Biochemist: What is the target, and what are the starting sequences?

Structural biologist: It is a gammaproteobacterial protein containing the DNA-binding domain of a methylated-DNA-[protein]-cysteine S-methyltransferase. The structures and binding effects here are all computed, and none is measured.

Biochemist: The target reads: MDIEKETLIYTVIAGIPAGKVASYGQVATLAGFPQNSRLVGRLLKIMPSDSVIPWHRVVNSQGKIAFPVGSNKYQEQRQKLLFEGVLFKNDKVNMRECRWQ

Our 70-residue minibinder starts as: SAEEKLKKKIEATKRFFEELLSREGLSPKTKKKTKKAKKQVLRDARKQRRKIRREERRKKRGGGKDEKNQ

A model of the two together, with the target as the first chain:
């Protein structure tokens, strides 16, 4: 277990601004571990859902929410992003306008 | 209430960051970055909580029913 890597990944996620999104690979790269995009996803799954850390601002590289369409978590993530002004076309975030950095 | 739900989330987030910062083996640079991220996340959440509290007080007093352009 790499405590430093885990902490840096959570720290990057905490820094994503409202109205922007980051991909799993982008988070991993910014944390200093560009090969660890799968770890980002795992850490988000085990993160407490009762926090204000912006887990909802992480999407895949195509701008899609990873939860199944129609699931409660999909709707929660979509609604949080819409509230922050993130733009969607169907089920994809407009990455051109909303990608962080 | 929405305010109480957010208050609980703020407390849970504080505990989460405290656990992260208590870990052995974190470099001073990583601790500094993590403390900064903690401050930013909590500041934004407390600002949101103040907005919710102000709105709930206004509704509780009925202070918008008269003379409002609603």
């Amino acid at each position: 277990m790499d405590i430093e890597k885990e902490t840096l990944i959570y720290t990057v996620i905490a820094g994503i601004p409202a109205g922007k999104v980051a991909s799993y690979g982008q988070v991993a790269t910014l944390a200093g571990f560009p090969q660890n995009s799968r770890l980002v996803g795992r850490l988000l799954k085990i993160m407490p859902s009762d926090s204000v850390i912006p887990w909802h601002r992480v999407v895949n590289s195509q701008g899609k929410i990873a939860f199944p369409v129609g699931s409660n978590k999909y709707q929660e993530q979509r609604q949080k992003l819409l509230f922050e002004g993130v733009l969607f076309k169907n089920d994809k975030v407009n990455m051109r306008e909303c990608r962080w950095q | 209430s929405a305010e109480e739900k957010l208050k609980k989330k703020i407390e849970a987030t504080k505990r989460f960051f405290e656990e992260l910062l208590s870990r052995e083996g974190l470099s001073p640079k990583t601790k500094k970055k993590t403390k900064k991220a903690k401050k930013q996340v909590l500041r934004d959440a407390r600002k949101q909580r103040r907005k919710i509290r102000r709105e709930e007080r206004r509704k509780k007093r009925g202070g918008g029913k008269d003379e409002k352009n609603q």

Where does it sit?

Structural biologist: Its two helices and their connecting loop lie against the target's first helix, from I3 to G15, and a loop from M47 to I53, with the target's K80 nearby.

Biochemist: The binder's loop residue R23 touches the target's I3 and forms a salt bridge with E6. Will the target be bound less tightly after R23K?

Structural biologist: No, more tightly, the prediction says, so this becomes the current lead. Lysine keeps the I3 contact but loses the salt bridge, which appears dispensable. The contacts don't explain the gain.

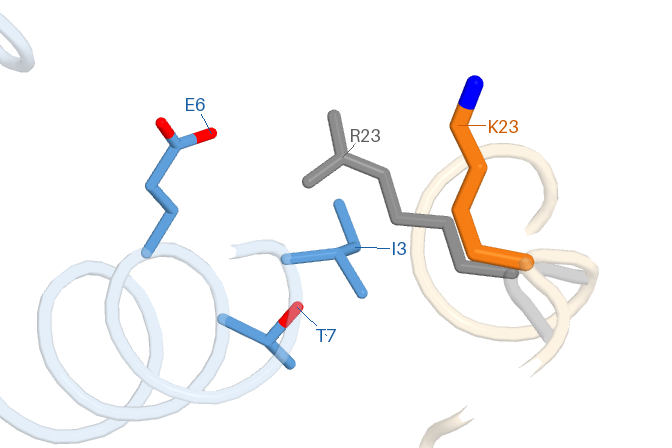
R23K beside the target's I3, E6 and T7, with the old side chain gray, the new one orange and target residues blue. Here and below, any dashes link polar atoms that lie close in one sampled model; the description keeps to bonds found in a majority of the models.

Biochemist: A37, in the binder's second helix, rests on the target's T11. Does A37V make a weaker binder?

Structural biologist: No, a stronger one in the model, and we carry it forward. Valine reaches both T11 and A14, probably filling space that alanine leaves empty. The binder's F17 also gains A14 and its L20 gains T7, although its K9 leaves D50 and its T13 loses a hydrogen bond to V52.

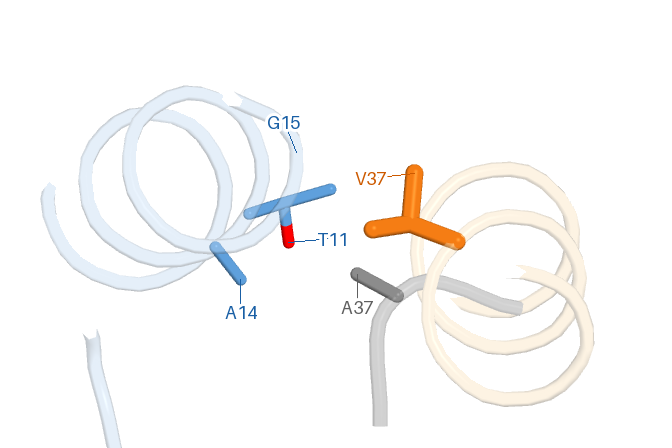
A37V with the target's T11, A14 and G15.

Biochemist: In the binder's first helix, F16 lies against the target's Y10, V52 and I53. Is F16Y an improvement or a regression over the current lead?

Structural biologist: A large predicted regression. Tyrosine keeps V52 and I53, but both it and the binder's L20 lose Y10. This largely nonpolar patch may fit phenylalanine too closely to accept an added hydroxyl.

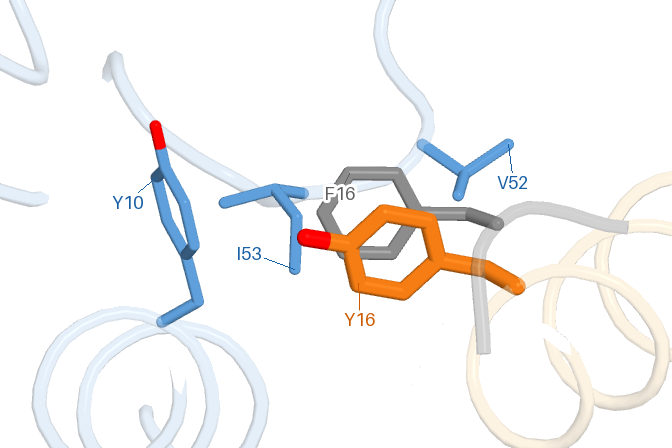
F16Y with the target's Y10, V52 and I53.

Biochemist: A turn further along, the binder's L20 contacts the target's T7 and Y10. After L20I, how well does it bind?

Structural biologist: Probably far less well. Isoleucine keeps T7, but neither it nor the binder's F16 holds Y10, despite a new hydrogen bond from the binder's K33 to the target's L30 backbone. Branching next to the backbone likely gives the wrong shape here.

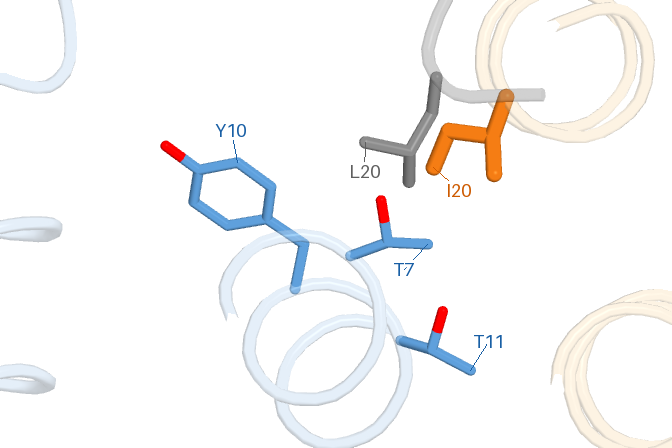
L20I with the target's T7, Y10 and T11.

Biochemist: The binder's K9 only grazes the target's V52, and its K33 grazes L8 and T11. Does K9A/K33M hurt or help?

Structural biologist: It is predicted to hurt badly. Methionine settles against L8, and alanine still just brushes V52. Those contacts don't account for the drop, and neither mutation can be singled out.

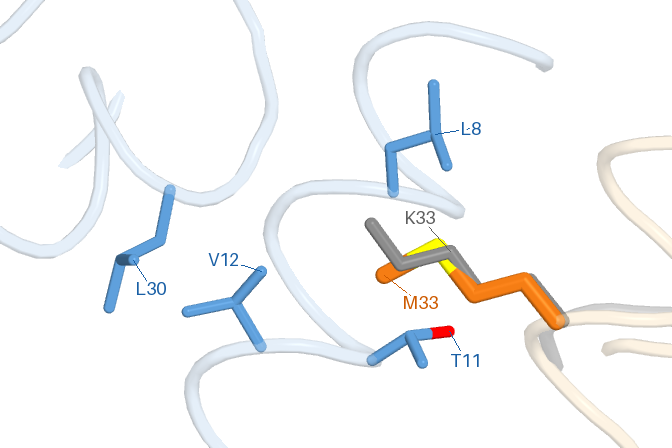
K33M with the target's L8, T11, V12 and L30.

Biochemist: K38 and Q48, in the binder's second helix, make no lasting contact with the target. What does K38L/Q48K do to affinity?

Structural biologist: It raises the computed affinity, and both mutations join the current lead. Neither new residue engages the target, so the effect may be indirect, perhaps through the helix itself. The binder's K9 now meets D50 and S51, near the like-charged K80, while its F17 lets go of A14 and its L20 of T7. I can't divide the credit.

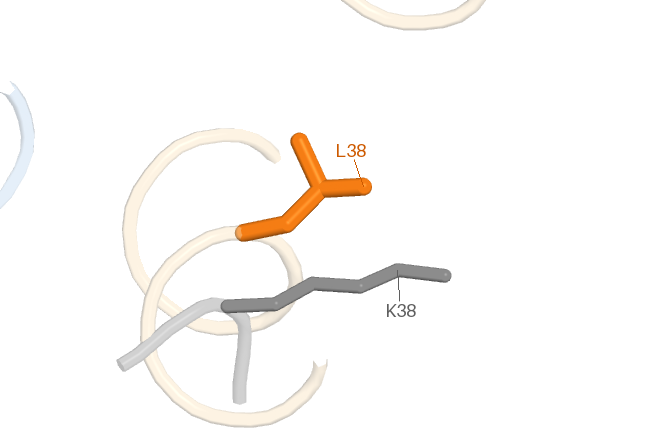
K38L, with no target residue near enough to be drawn.

Biochemist: That leaves the binder's L20 on the target's Y10. Will this next candidate, L20F, hold the target less tightly?

Structural biologist: Yes, much less tightly, by prediction. The ring touches I3, T7 and Y10, but the binder's L26 shifts from I3 to E4. Together with the isoleucine result, that suggests leucine's particular shape matters more than added hydrophobic surface.

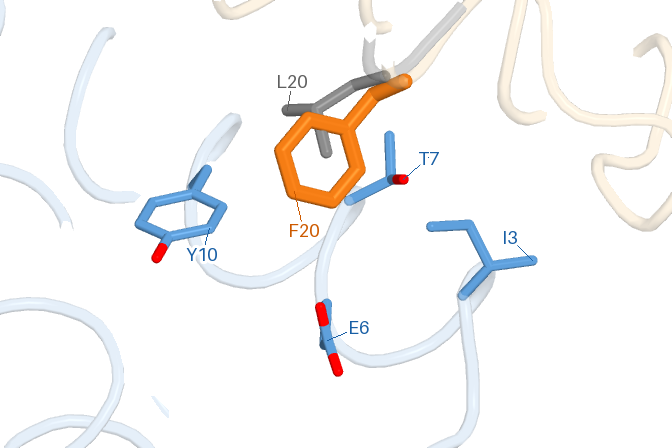
L20F with the target's I3, E6, T7 and Y10.

Biochemist: The binder's F17 sits on the target's Y10 and I53, and its L26 on I3 and T7. Does F17R/L26Q weaken binding?

Structural biologist: Yes, it is expected to be far weaker. The model cannot place this candidate reliably, so there are no new contacts to read. Putting charged and polar groups at two hydrophobic contacts is a plausible cause, but their shares are unknown.

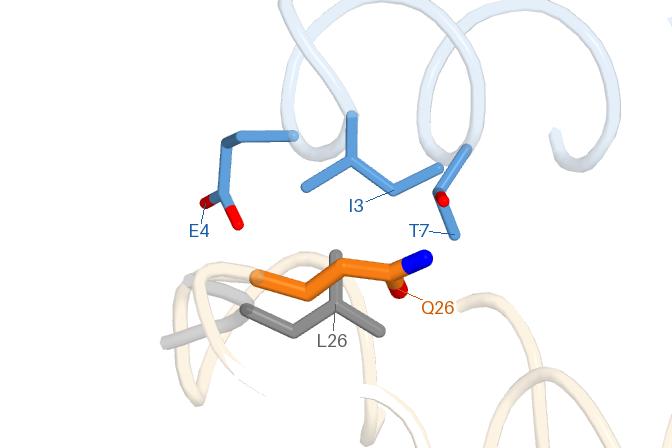
L26Q, laid onto the earlier design's pose, with the target's I3, E4 and T7.

Biochemist: The binder's F16 now spans the target's Y10, M47, P48 and I53, while its E24 hardly reaches I3. Is F16V/E24D an improvement or a regression?

Structural biologist: A severe regression in the prediction, with no dependable binding arrangement. Valine is probably too small to bridge that patch, consistent with a close fit for phenylalanine, though E24D could contribute.

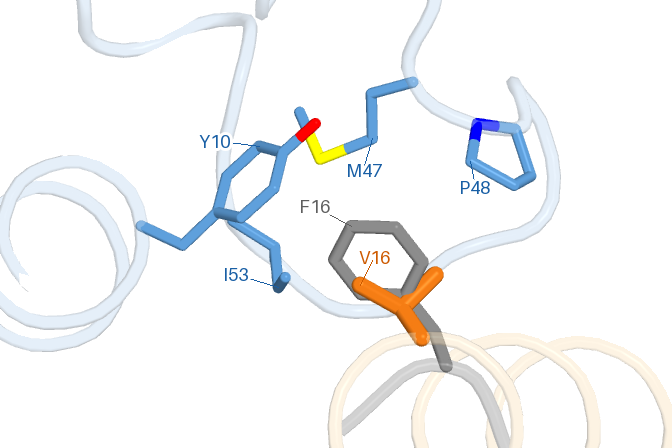
F16V with the target's Y10, M47, P48 and I53.

Biochemist: L6, in the binder's first helix, just brushes the target's V52. How well does it bind after L6G?

Structural biologist: Probably less well. Glycine makes no sustained contact, and the binder's K9 loses D50 and S51, although its F16, F17 and L20 each pick up packing. Glycine's flexibility may loosen this end of the helix.

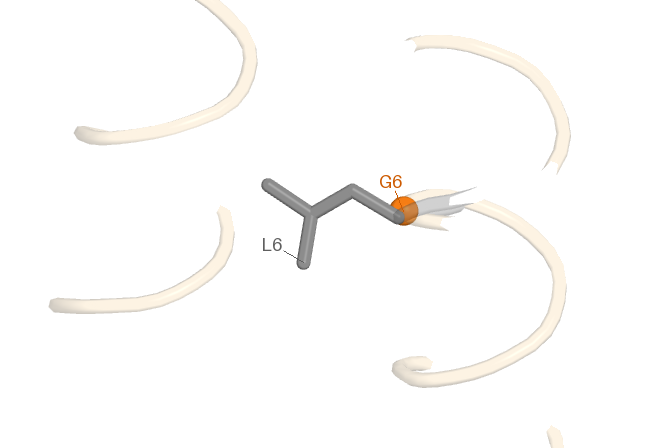
L6G, with the old binder laid onto the new pose and no target residue near enough to be drawn.

Biochemist: The binder's K9 lies on the target's D50 and S51, close to K80, and its K23 touches I3. Does K9I/K23E hurt or help?

Structural biologist: It hurts greatly in the model. Glutamate keeps I3, but isoleucine only skims V52. The binder's T13 also loses its hydrogen bond to V52, and its F16 loses P48. Removing positive charge near D50 and adding negative charge near the target's E6 could each be costly, but this pair doesn't separate them.

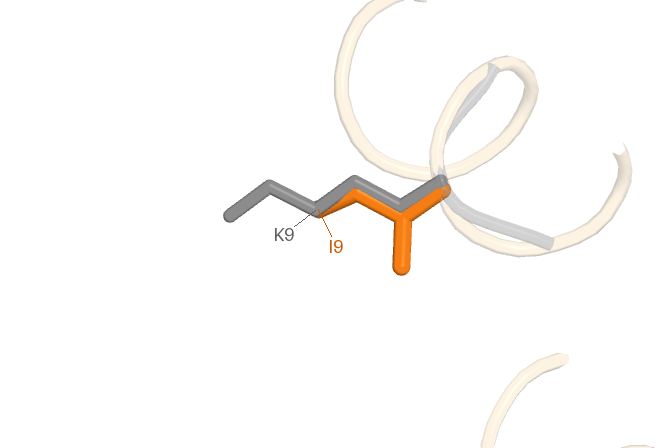
K9I, with the old binder laid onto the new pose and no target residue near enough to be drawn.

Biochemist: Back to the binder's F17, on the target's Y10 and I53. What does F17I do to affinity?

Structural biologist: It lowers the predicted affinity. Isoleucine holds no steady contact with the target. Being hydrophobic seems insufficient here, and the ring's reach and flat face are probably what count.

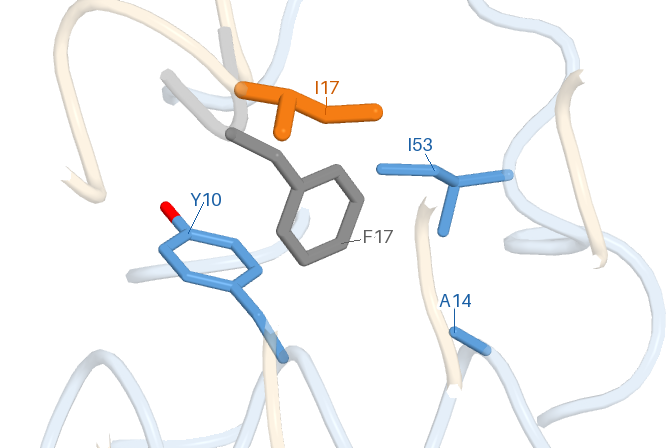
F17I with the target's Y10, A14 and I53.

Biochemist: T30, in the binder's second helix, hydrogen-bonds to the target's E4 and nestles against E4, T7 and L8. Will the target be bound less tightly after T30E?

Structural biologist: Yes, far less tightly in the prediction, which finds no trustworthy pose. Glutamate would replace a small hydrogen-bond donor with a longer, negative side chain beside E4, so repulsion and crowding are both likely.

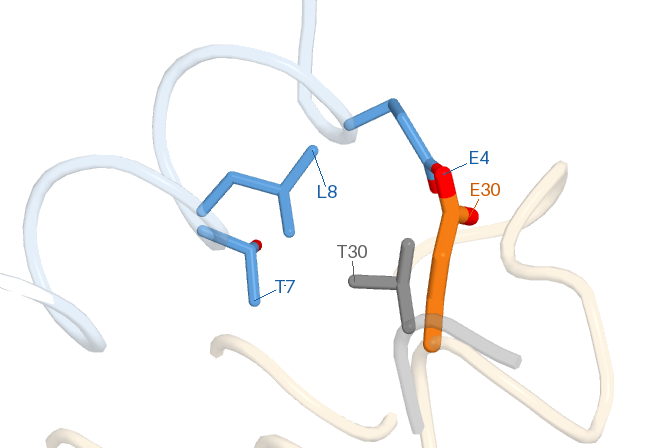
T30E, laid onto the earlier design's pose, with the target's E4, T7 and L8.

Biochemist: The binder's loop residue L26 covers the target's I3 and T7. Does L26H make a weaker binder?

Structural biologist: No, predicted binding is about unchanged, and the current lead keeps leucine. Histidine preserves both contacts and adds a hydrogen bond to T7, while the binder's L20 gains I3 and T7. Some polarity seems tolerable here as long as the packing survives.

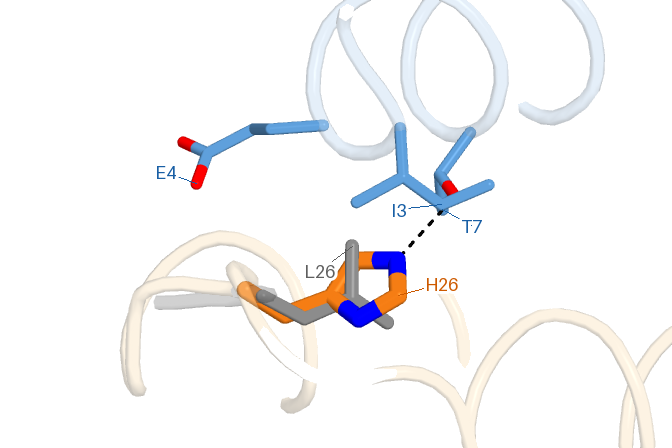
L26H with the target's I3, E4 and T7.

Biochemist: The binder's V37 contacts the target's T11 and A14. Is V37A an improvement or a regression?

Structural biologist: A large computed regression. Alanine scarcely reaches either residue, and a new contact between the binder's V41 and the target's V52 doesn't compensate. This reversal supports the idea that valine fills a gap.

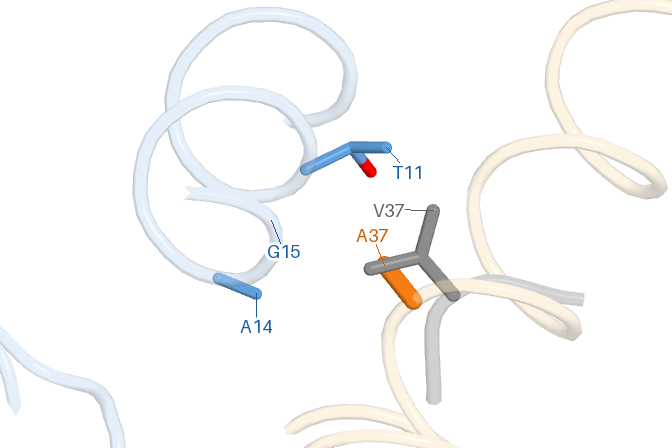
V37A with the target's T11, A14 and G15.

Biochemist: The binder's T34 leans on the target's T7 and hydrogen-bonds to T11. How well does it bind after T34V?

Structural biologist: Probably less well. Valine is similar in size but has no hydroxyl, and it makes only glancing contact with T7 and T11. The hydrogen bond likely holds this part of the helix close.

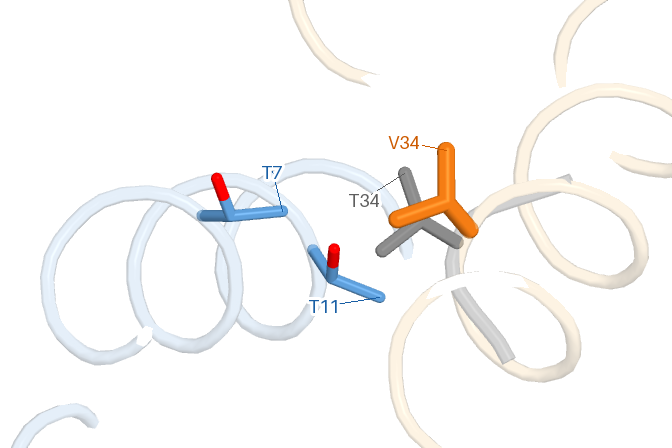
T34V with the target's T7 and T11.

Biochemist: Which candidate comes out best overall?

Structural biologist: The one carrying R23K/A37V/K38L/Q48K. It is predicted to bind far better than the starting design, with a confidently modelled interface.

Its sequence is: SAEEKLKKKIEATKRFFEELLSKEGLSPKTKKKTKKVLKQVLRDARKKRRKIRREERRKKRGGGKDEKNQ

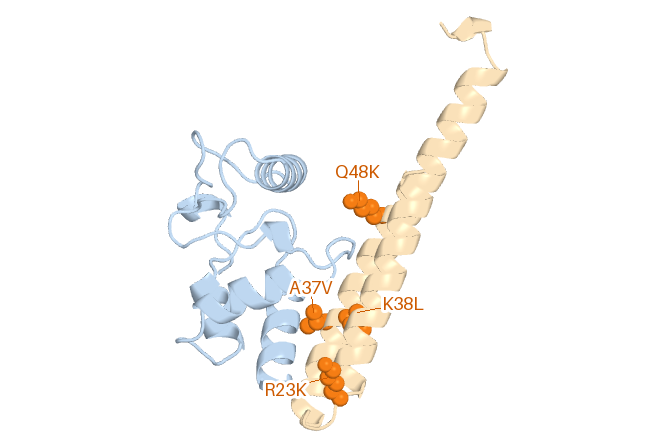
The whole final complex, with the target pale blue, the binder pale orange and the side chains that differ from the start as orange spheres.

Biochemist: So what does this target want from a binder?

Structural biologist: The predictions favor closely fitted hydrophobic side chains around the target's Y10 and I53, with phenylalanine at binder positions 16 and 17 and leucine at 20. Along the target's first helix, they favor valine at binder position 37 against T11 and A14, and threonines at 30 and 34 to hydrogen-bond with E4 and T11. Binder position 26 takes leucine or histidine over I3 and T7, and lysine is preferred to arginine at 23. The binder's L38 and K48 are favored as a pair, and its K9 is worth keeping, though it is only changed alongside other mutations.

The predictions argue against negative charge facing the target's E4 and against glycine at binder position 6. They also disfavor shrinking the binder's side chain at 37, removing the hydroxyl at 34, or reshaping those at 16, 17 and 20, even with substitutions that look conservative.